This site posed a mixed chemical problem: a binder had to cover a small hydrophobic patch while satisfying the carboxylates and exposed loop backbone around it, groups that are costly to take out of water. The target was a glutathione S-transferase N-terminal domain-containing protein from Actinomycetota, and the binder was a nanobody. All structures and effects on binding came from computation, not from experiment.

Target sequence: MLTLYQAEWCPDSHRVRQRLTELGVPFVAMQVEPRPEDREELREASGDDAIPVLLTEDDDAIGGADAIIAWLDEHYAEPDTARGHRAQARAHRF

Starting nanobody: QVQLQESGGGLVQAGGSLRLSCAASGYTLSPSMTGWYRQAPGKEREFVAAILKSGSTIYADSVKGRFTISRDNAKNTVYLQMNSLKPEDTAVYYCAAQESRGGFKTYWGQGTQVTVSS

Predicted complex (target, then binder):
């Protein structure tokens, strides 16, 4: 199971969650403290307090939305429903 | 304190090759990810490639098949082999390392200029 350190208000976290939705990939969403200096669990897992961070089952930690999305695209085939998810995202902005 | 130093940039004709190096100095920790970003004038910095703790590699779509990232742990050095270079690859290339333990943010190098002429 993939784990994503993220927050609802974080635009880069949103980019990653949108891609996970498009790919139909289940994940555990880990919440982080609002202040970076208070994110001890994330620093222990990844060595960084910035979000988003993806933890893979192979004990890799990937920071930054672009790198995470590139990794997801390499490991998962895009399903036929992905374009429908993109259309919904354009229609229902948060 | 970890310091990253890029080298290997320069001027090259389109279709040519360059190899960038990123050497870590100071206390070297086990980074969770070491990679390359680039920034062209007037553009935002973009992800290029990374190598993970496991040895797995990640590439941006724009460089897949042309660039290869590798790591020499004995030398604390990460390499970016850039083949089939295009004018759009022109940018300052930055090495970045993310700490794998001890609660630390991304370390950045000073950058090395790559210029691809047509």
């Amino acid at each position: 199971m993939l784990t994503l350190y993220q927050a609802e208000w974080c635009p880069d976290s949103h980019r990653v969650r949108q891609r996970l939705t498009e790919l139909g990939v289940p994940f555990v969403a880990m919440q982080v403290e609002p202040r970076p200096e208070d994110r001890e669990e994330l620093r222990e897992a990844s060595g960084d307090d910035a979000i988003p961070v993806l933890l893979t089952e192979d004990d890799d930690a990937i920071g930054g939305a672009d790198a995470i999305i590139a990794w997801l695209d390499e490991h998962y085939a895009e399903p036929d429903t992905a374009r429908g998810h993109r259309a919904q995202a354009r229609a229902h902005r948060f | 304190q970890v310091q990253l130093q890029e080298s290997g940039g320069g001027l090259v004709q389109a279709g040519g090759s360059l190899r960038l190096s990123c050497a870590a100095s100071g206390y070297t920790l086990s980074p969770s990810m070491t990679g390359w970003y680039r920034q062209a004038p007037g553009k935002e910095r973009e992800f290029v490639a990374a190598i993970l703790k496991s040895g797995s590699t990640i590439y941006a779509d724009s460089v897949k098949g042309r660039f290869t990232i590798s790591r020499d742990n004995a030398k604390n050095t990460v390499y970016l082999q850039m083949n089939s270079l295009k004018p759009e690859d022109t940018a300052v290339y930055y090495c970045a390392a993310q700490e794998s333990r001890g609660g630390f943010k991304t370390y950045w190098g000073q950058g090395t200029q790559v210029t691809v002429s047509s």

Numbering ran sequentially along each chain, with no antibody scheme. At the start, binder Met33, Phe47, Leu52 and Ile58 covered the patch formed by target Ile62, Ala67, Ala70 and Trp71. Binder Ser54 and Lys64 engaged target Asp60 and Glu74, respectively, while CDR3, the third binding loop, met target Gly47 and Asp48. Each step mutated the reference, the best binder so far, and was compared with it.

## Step 1: CDR1 and CDR3

With Met33Trp and Ser100Arg, computed binding went down sharply. Met33 had rested against target Ile62 and Ala67, while Ser100 only skirted target Glu44 to Gly47. The variant had no reliable pose. An indole may have been too bulky for the space methionine filled, but the arginine could also have contributed.

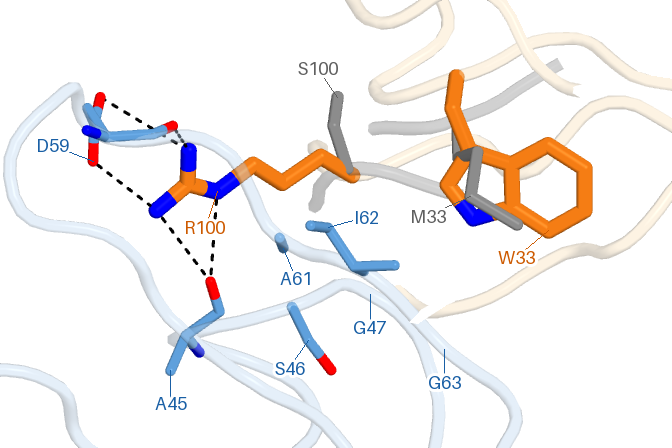
Ser100Arg and Met33Trp near target Ser46, Gly47 and Ile62, with old side chains gray, new ones orange and target residues blue. Throughout, dashed lines are the polar contacts of just the one model drawn; the text goes by what most predictions agree on, which may be fewer bonds.

## Step 2: Larger side chains

Ser32Lys, Gly103Leu and Phe104Trp sent computed binding far down. In CDR1, Ser32 had hydrogen-bonded to the backbone of target Ser46, and in CDR3 the Phe104 backbone had paired with that of target Gly47 and Asp48. The larger residues perhaps disturbed this close approach, though the variant could not be placed with confidence.

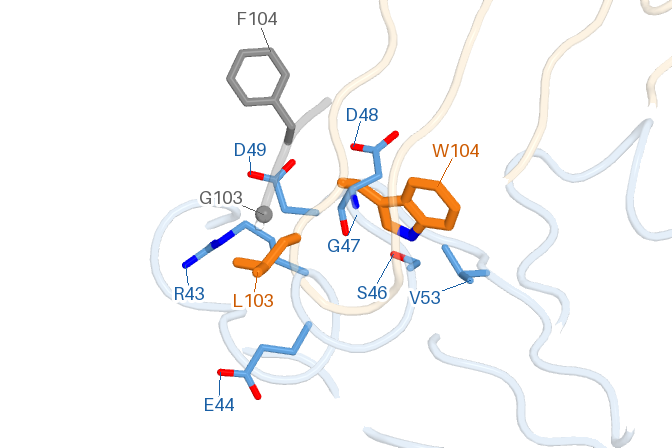
Phe104Trp and Gly103Leu near target Arg43, Gly47 and Asp48, with the variant laid onto the earlier pose.

## Step 3: Positions 54 and 103

Under Ser54Tyr and Gly103Ser, computed binding went down steeply. Ser54 in CDR2 had held target Asp60 through both backbone and hydroxyl, whereas Gly103 was peripheral. Tyrosine carries its hydroxyl much farther out and probably could not reproduce that geometry, although no dependable pose confirmed this.

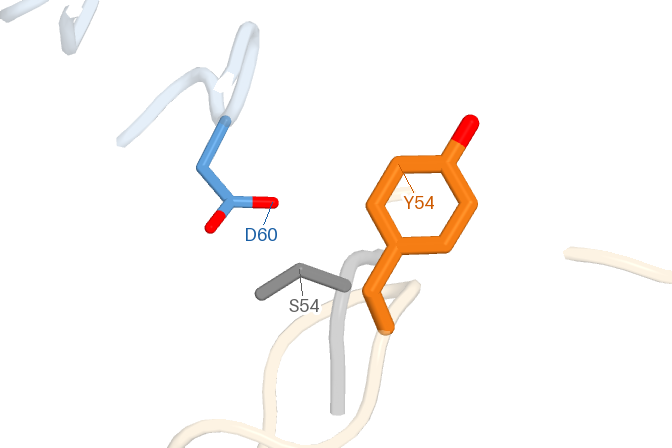
Ser54Tyr beside target Asp60.

## Step 4: Related side chains

Lys53Arg, Ile58Leu and Ser100Gln brought computed binding down. Only Ile58 in CDR2 had been well seated, against target Ile62, Ala70 and Trp71. Leucine keeps the hydrophobicity but moves the branch, so shape may have mattered. With the pose uncertain, the cause remained open.

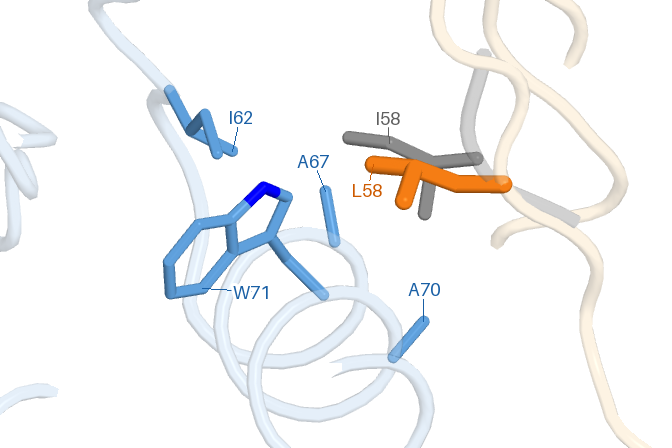
Ile58Leu among target Ile62, Ala67, Ala70 and Trp71.

## Step 5: The interface rim

Ser56Arg, Tyr59Trp and Arg101Pro came next, and computed binding went far down. Ser56 had only grazed target Asp60, Tyr59 target Ala70, and Arg101 target Arg43 and Gly47. These faint contacts did not explain the drop, and the variant gave no trustworthy pose.

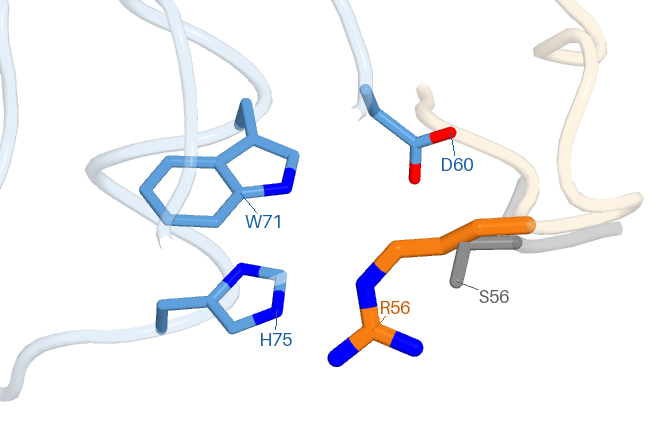
Ser56Arg near target Asp60, Trp71 and His75.

## Step 6: Positions 33, 99 and 103

After Met33Pro, Glu99Ser and Gly103Gln, computed binding went down, leaving the starting design as the reference. Glu99 had lain against target Gly47, bonded backbone to backbone. No new pose was secure, but proline would be expected to lose methionine's reach toward target Ile62 and to constrain CDR1.

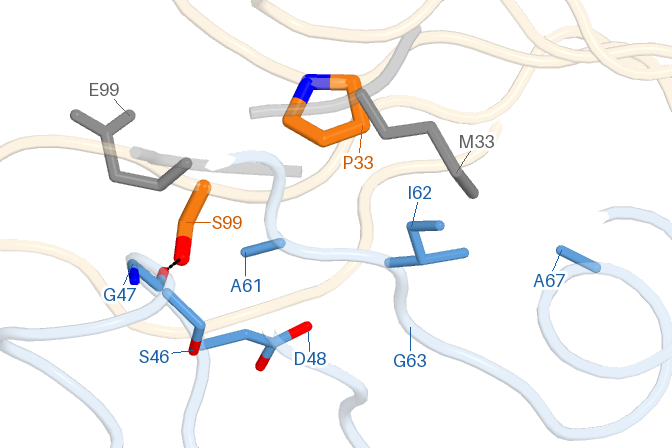
Met33Pro and Glu99Ser near target Gly47, Ile62 and Ala67.

## Step 7: Glycines in CDR3

With Ser100Gly and Phe104Gly, computed binding went up sharply, and both mutations entered the reference. Position 104 gave up its backbone hydrogen bonds to target Gly47 and Asp48, but binder Lys105 now paired its backbone with target Gly47. Binder Gln98 also stopped packing against target Gly63.

That exchange alone hardly accounted for so large a gain. Glycine permits backbone angles that other residues disfavor, so CDR3 may have settled along the target loop with less strain. Neither mutation was tested alone.

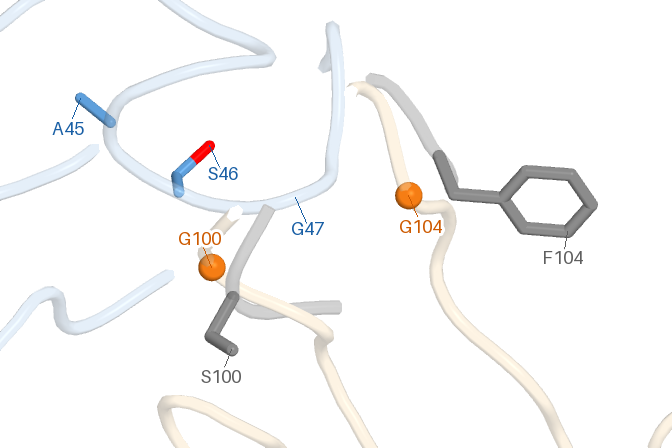
Phe104Gly and Ser100Gly beside target Ala45, Ser46 and Gly47.

## Step 8: Along CDR2

Ser56Leu, Ile58Thr and Tyr59Pro drove computed binding far down from the new reference, and the pose became uncertain. Threonine kept the branching of Ile58 but offered a hydroxyl to the nonpolar surface of target Ile62, Ala70 and Trp71, plausibly a poor match. Proline may also have distorted the adjoining backbone.

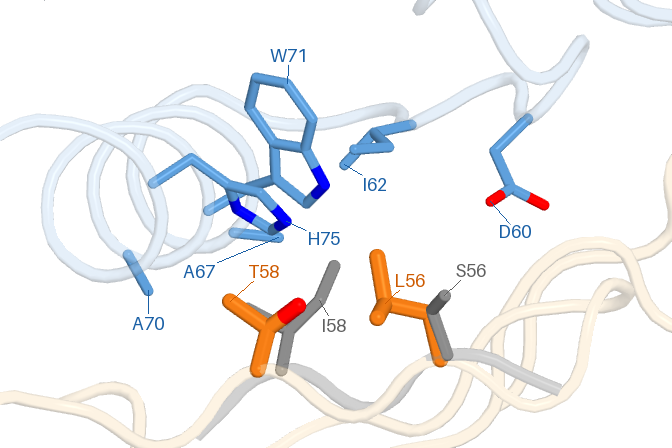
Ile58Thr and Ser56Leu near target Asp60, Ile62, Ala70 and Trp71.

## Step 9: Positions 33 and 103

For Met33Tyr with Gly103Thr, computed binding went down by a wide margin. Met33 had packed against target Ile62, which tyrosine merely brushed, and binder Gln98 lost its hydrogen bond to the target Gly63 backbone. Thr103 added only glancing contacts. A flexible chain seemed to fit position 33 better than a rigid ring.

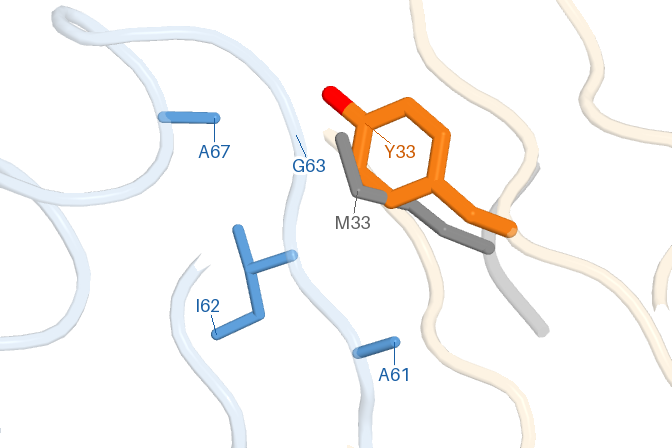
Met33Tyr near target Ala61, Ile62, Gly63 and Ala67.

## Step 10: Positions 52 and 54

Leu52Ile and Ser54Asn took computed binding steeply down. Leu52 had spanned target Asp60 and Ile62, but isoleucine packed only against the aspartate. Asn54 kept a side-chain hydrogen bond to target Asp60 while losing the backbone one. Both mutations were chemically modest, yet each removed part of the CDR2 contact.

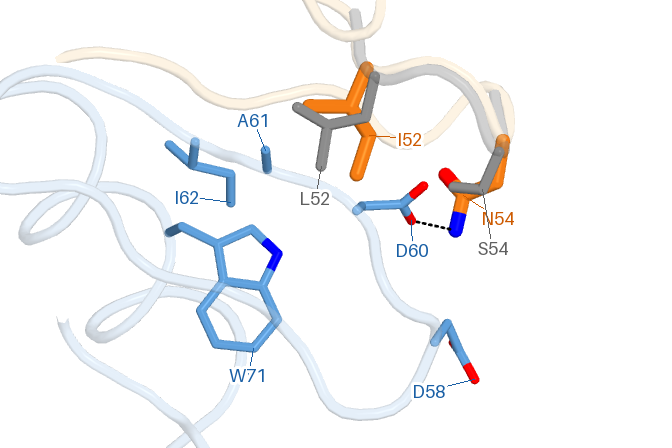
Leu52Ile and Ser54Asn near target Asp60, Ile62 and Trp71.

## Step 11: Positions 54 and 59

When Ser54Arg was paired with Tyr59Ser, computed binding went down. Arginine reached the backbone of target Asp58 but only leaned on target Asp60, where serine had formed hydrogen bonds. The Ser59 backbone gained a bond to target Glu74, while binder Lys105 lost its link to target Gly47. Complementary charge apparently did not repay the losses.

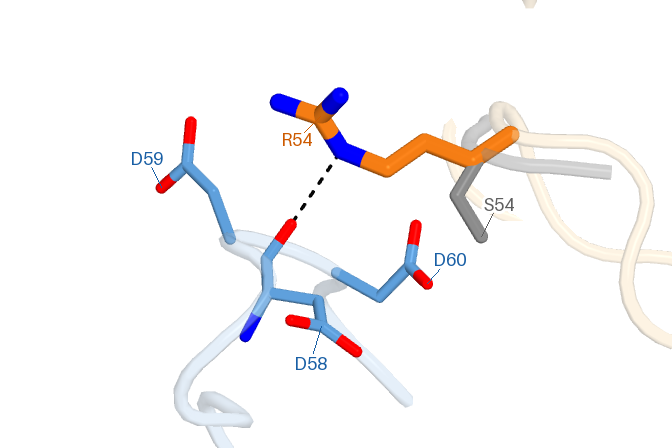
Ser54Arg beside target Asp58, Asp59 and Asp60.

## Step 12: A pair of lysines

Ser54Lys and Gly104Lys moved computed binding down. Like arginine, Lys54 traded the hydrogen bonds with target Asp60 for a bond to the target Asp58 backbone. Lys104 skimmed target Asp48 and Asp49 without forming a salt bridge, so being near acidic residues did not ensure pairing.

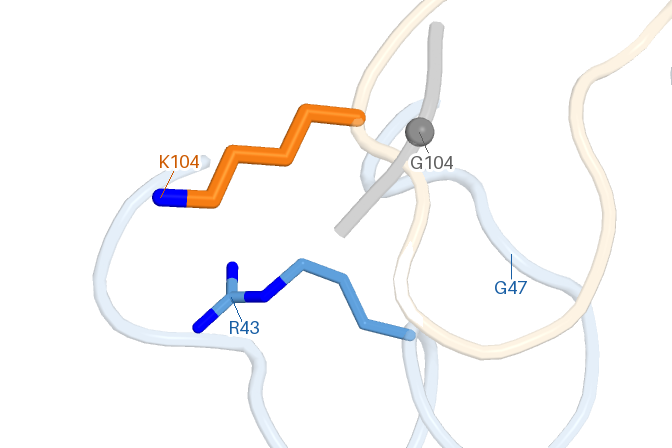
Gly104Lys near target Arg43 and Gly47, with the old binder laid onto the new pose.

## Step 13: Neighbors in CDR2

With Leu52Met and Lys53Leu, computed binding went far down. Methionine still lay against target Asp60 and Ile62, and position 53 stayed marginal, so the contacts offered no explanation. Removing a positive charge beside an acidic target strand was one possible cost.

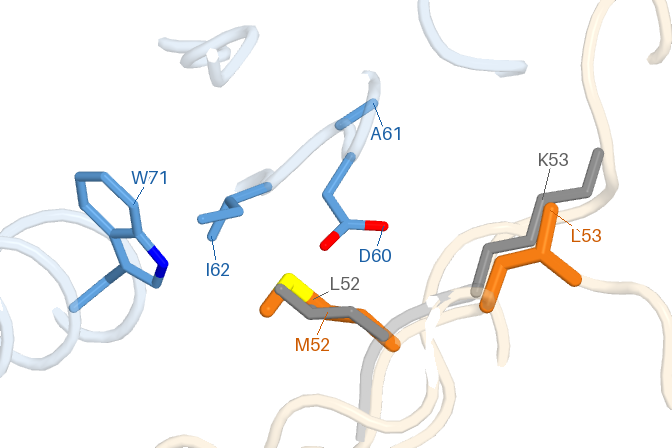
Leu52Met and Lys53Leu near target Asp60, Ala61, Ile62 and Trp71.

## Step 14: Positions 32 and 103

Ser32Gln and Gly103Asp sent computed binding up, and both were carried forward. Gln32 exchanged serine's hydrogen bond to the target Ser46 backbone for packing against target Ser46 and Ala61. Asp103 lightly touched target Arg43, and binder Lys105 lost its backbone bond to target Gly47. Glutamine's reach or a weak attraction between aspartate and arginine could have helped, but their shares were not separated.

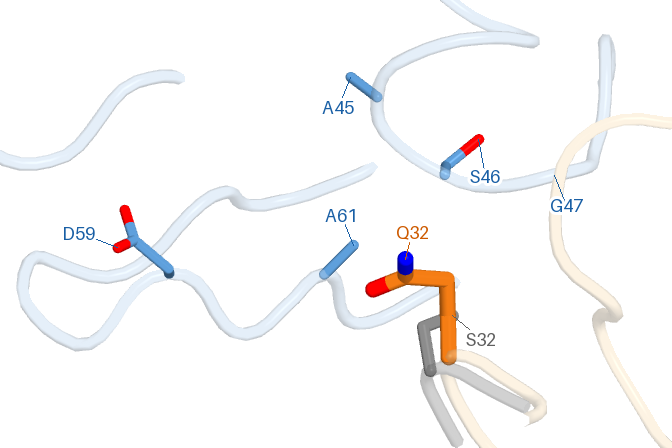
Ser32Gln near target Ser46, Asp59 and Ala61.

## Step 15: Positions 31, 99 and 106

Following Pro31Ser, Glu99Arg and Thr106Ser, computed binding went up, and the reference took on all three. Position 31 stayed out of steady contact, Arg99 only grazed target Gly47 and Asp48, and Ser106 lost threonine's hydrogen bond to target Asp48.

The new contacts lay elsewhere. Binder Gln32 and Gln98 each bonded to the target Ser46 backbone, the former leaving target Ala61 and the latter also packing against target Asp48. The loops may have resettled, perhaps helped by the charge reversal near that aspartate.

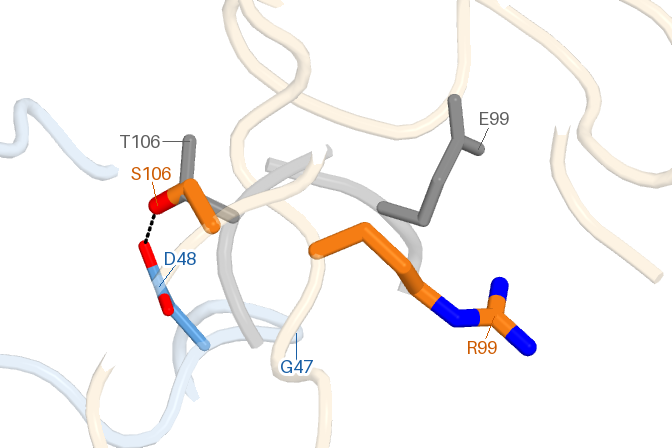
Glu99Arg and Thr106Ser beside target Gly47 and Asp48, with the old binder laid onto the new pose.

## Step 16: Basic residues

Leu52Lys and Gly102Arg pushed computed binding sharply down, with no credible pose. Leu52 had covered target Asp60 and Ile62, and by now the Gly102 backbone was bonded to target Asp49. Burying a charge beside the isoleucine, or restricting the CDR3 backbone, could each have been costly.

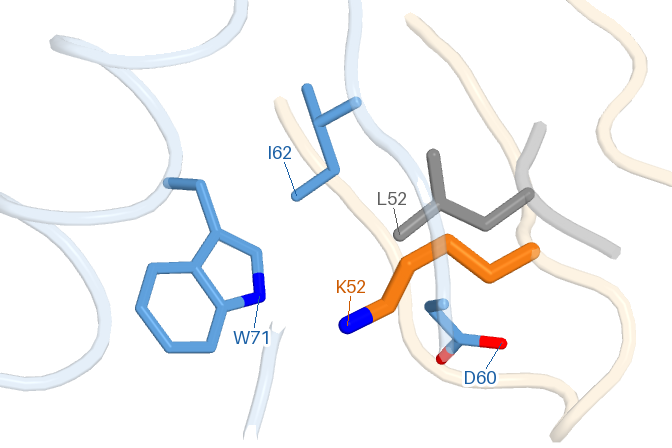
Leu52Lys near target Asp60, Ile62 and Trp71.

## Step 17: Glycines at 54 and 103

On making Ser54Gly and Asp103Gly, computed binding went down heavily. Position 54 lost its hydrogen bonds to target Asp60, and position 103 its backbone bond to target Asp49. Binder Gln32 and Gln98 also released the target Ser46 backbone, and Gln98 that of target Gly63, suggesting that these polar contacts depended on one another.

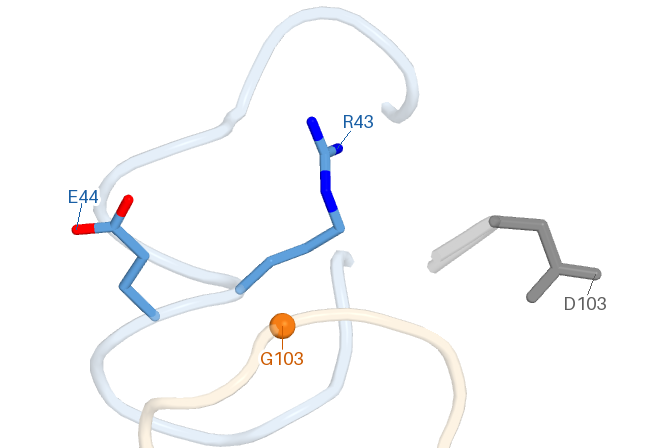
Asp103Gly near target Arg43 and Glu44, with the old binder laid onto the new pose.

## Step 18: Positions 59, 102 and 103

Tyr59Arg, Gly102Met and Asp103Pro brought computed binding far down. The pose shifted: Met102 and Pro103 met target Tyr5, the proline also reached target Ala50, Ile51 and Val53, and binder Arg101 formed a salt bridge with target Asp59. However, positions 102 and 103 lost their bonds to target Asp49, as did binder Gln32 and Gln98 to target Ser46. The new packing seemingly could not replace that network.

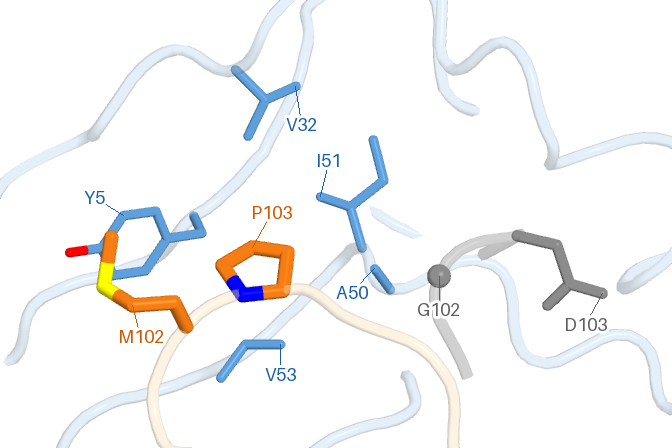
Asp103Pro and Gly102Met near target Tyr5, Ala50, Ile51 and Val53, with the old binder laid onto the new pose.

## The resulting design

The best design was the reference from step 15, with a confidently modelled interface and computed binding far above the start. It carried Pro31Ser, Ser32Gln, Glu99Arg, Ser100Gly, Gly103Asp, Phe104Gly and Thr106Ser.

Final nanobody: QVQLQESGGGLVQAGGSLRLSCAASGYTLSSQMTGWYRQAPGKEREFVAAILKSGSTIYADSVKGRFTISRDNAKNTVYLQMNSLKPEDTAVYYCAAQRGRGDGKSYWGQGTQVTVSS

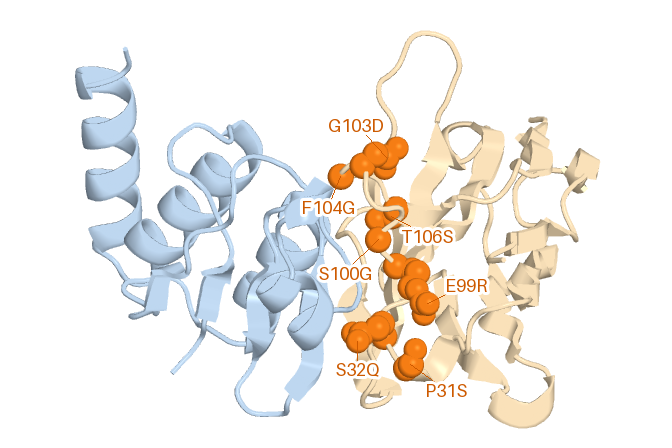
The whole final complex, with the target pale blue, the binder pale orange and side chains that differ from the start as orange spheres.

Because mutations always came in groups, preferences at single positions remained inferences. Over target Ile62 and its neighbors, the predictions favored the original nonpolar shapes of binder Met33, Leu52 and Ile58. At the acidic rim they favored a small hydroxyl, binder Ser54, against target Asp60, with binder Lys53 forming a salt bridge to target Asp59. The binder's framework supplied Phe47 against target Asp66 and Ala67, and Lys64 against target Glu74, though neither was varied.

Along the target loop, the predictions favored backbone hydrogen bonding. The amide side chains of binder Gln32 and Gln98 reached the target's main chain, while a glycine-rich CDR3 offered its own backbone, from Gly100 to target Gly47 and from Gly102, Asp103 and Gly104 to target Asp49. They disfavored designs that put a ring at binder position 33, replaced Leu52, Ser54 or Ile58, or added positive charge or hydrophobic packing at the expense of this hydrogen-bond network.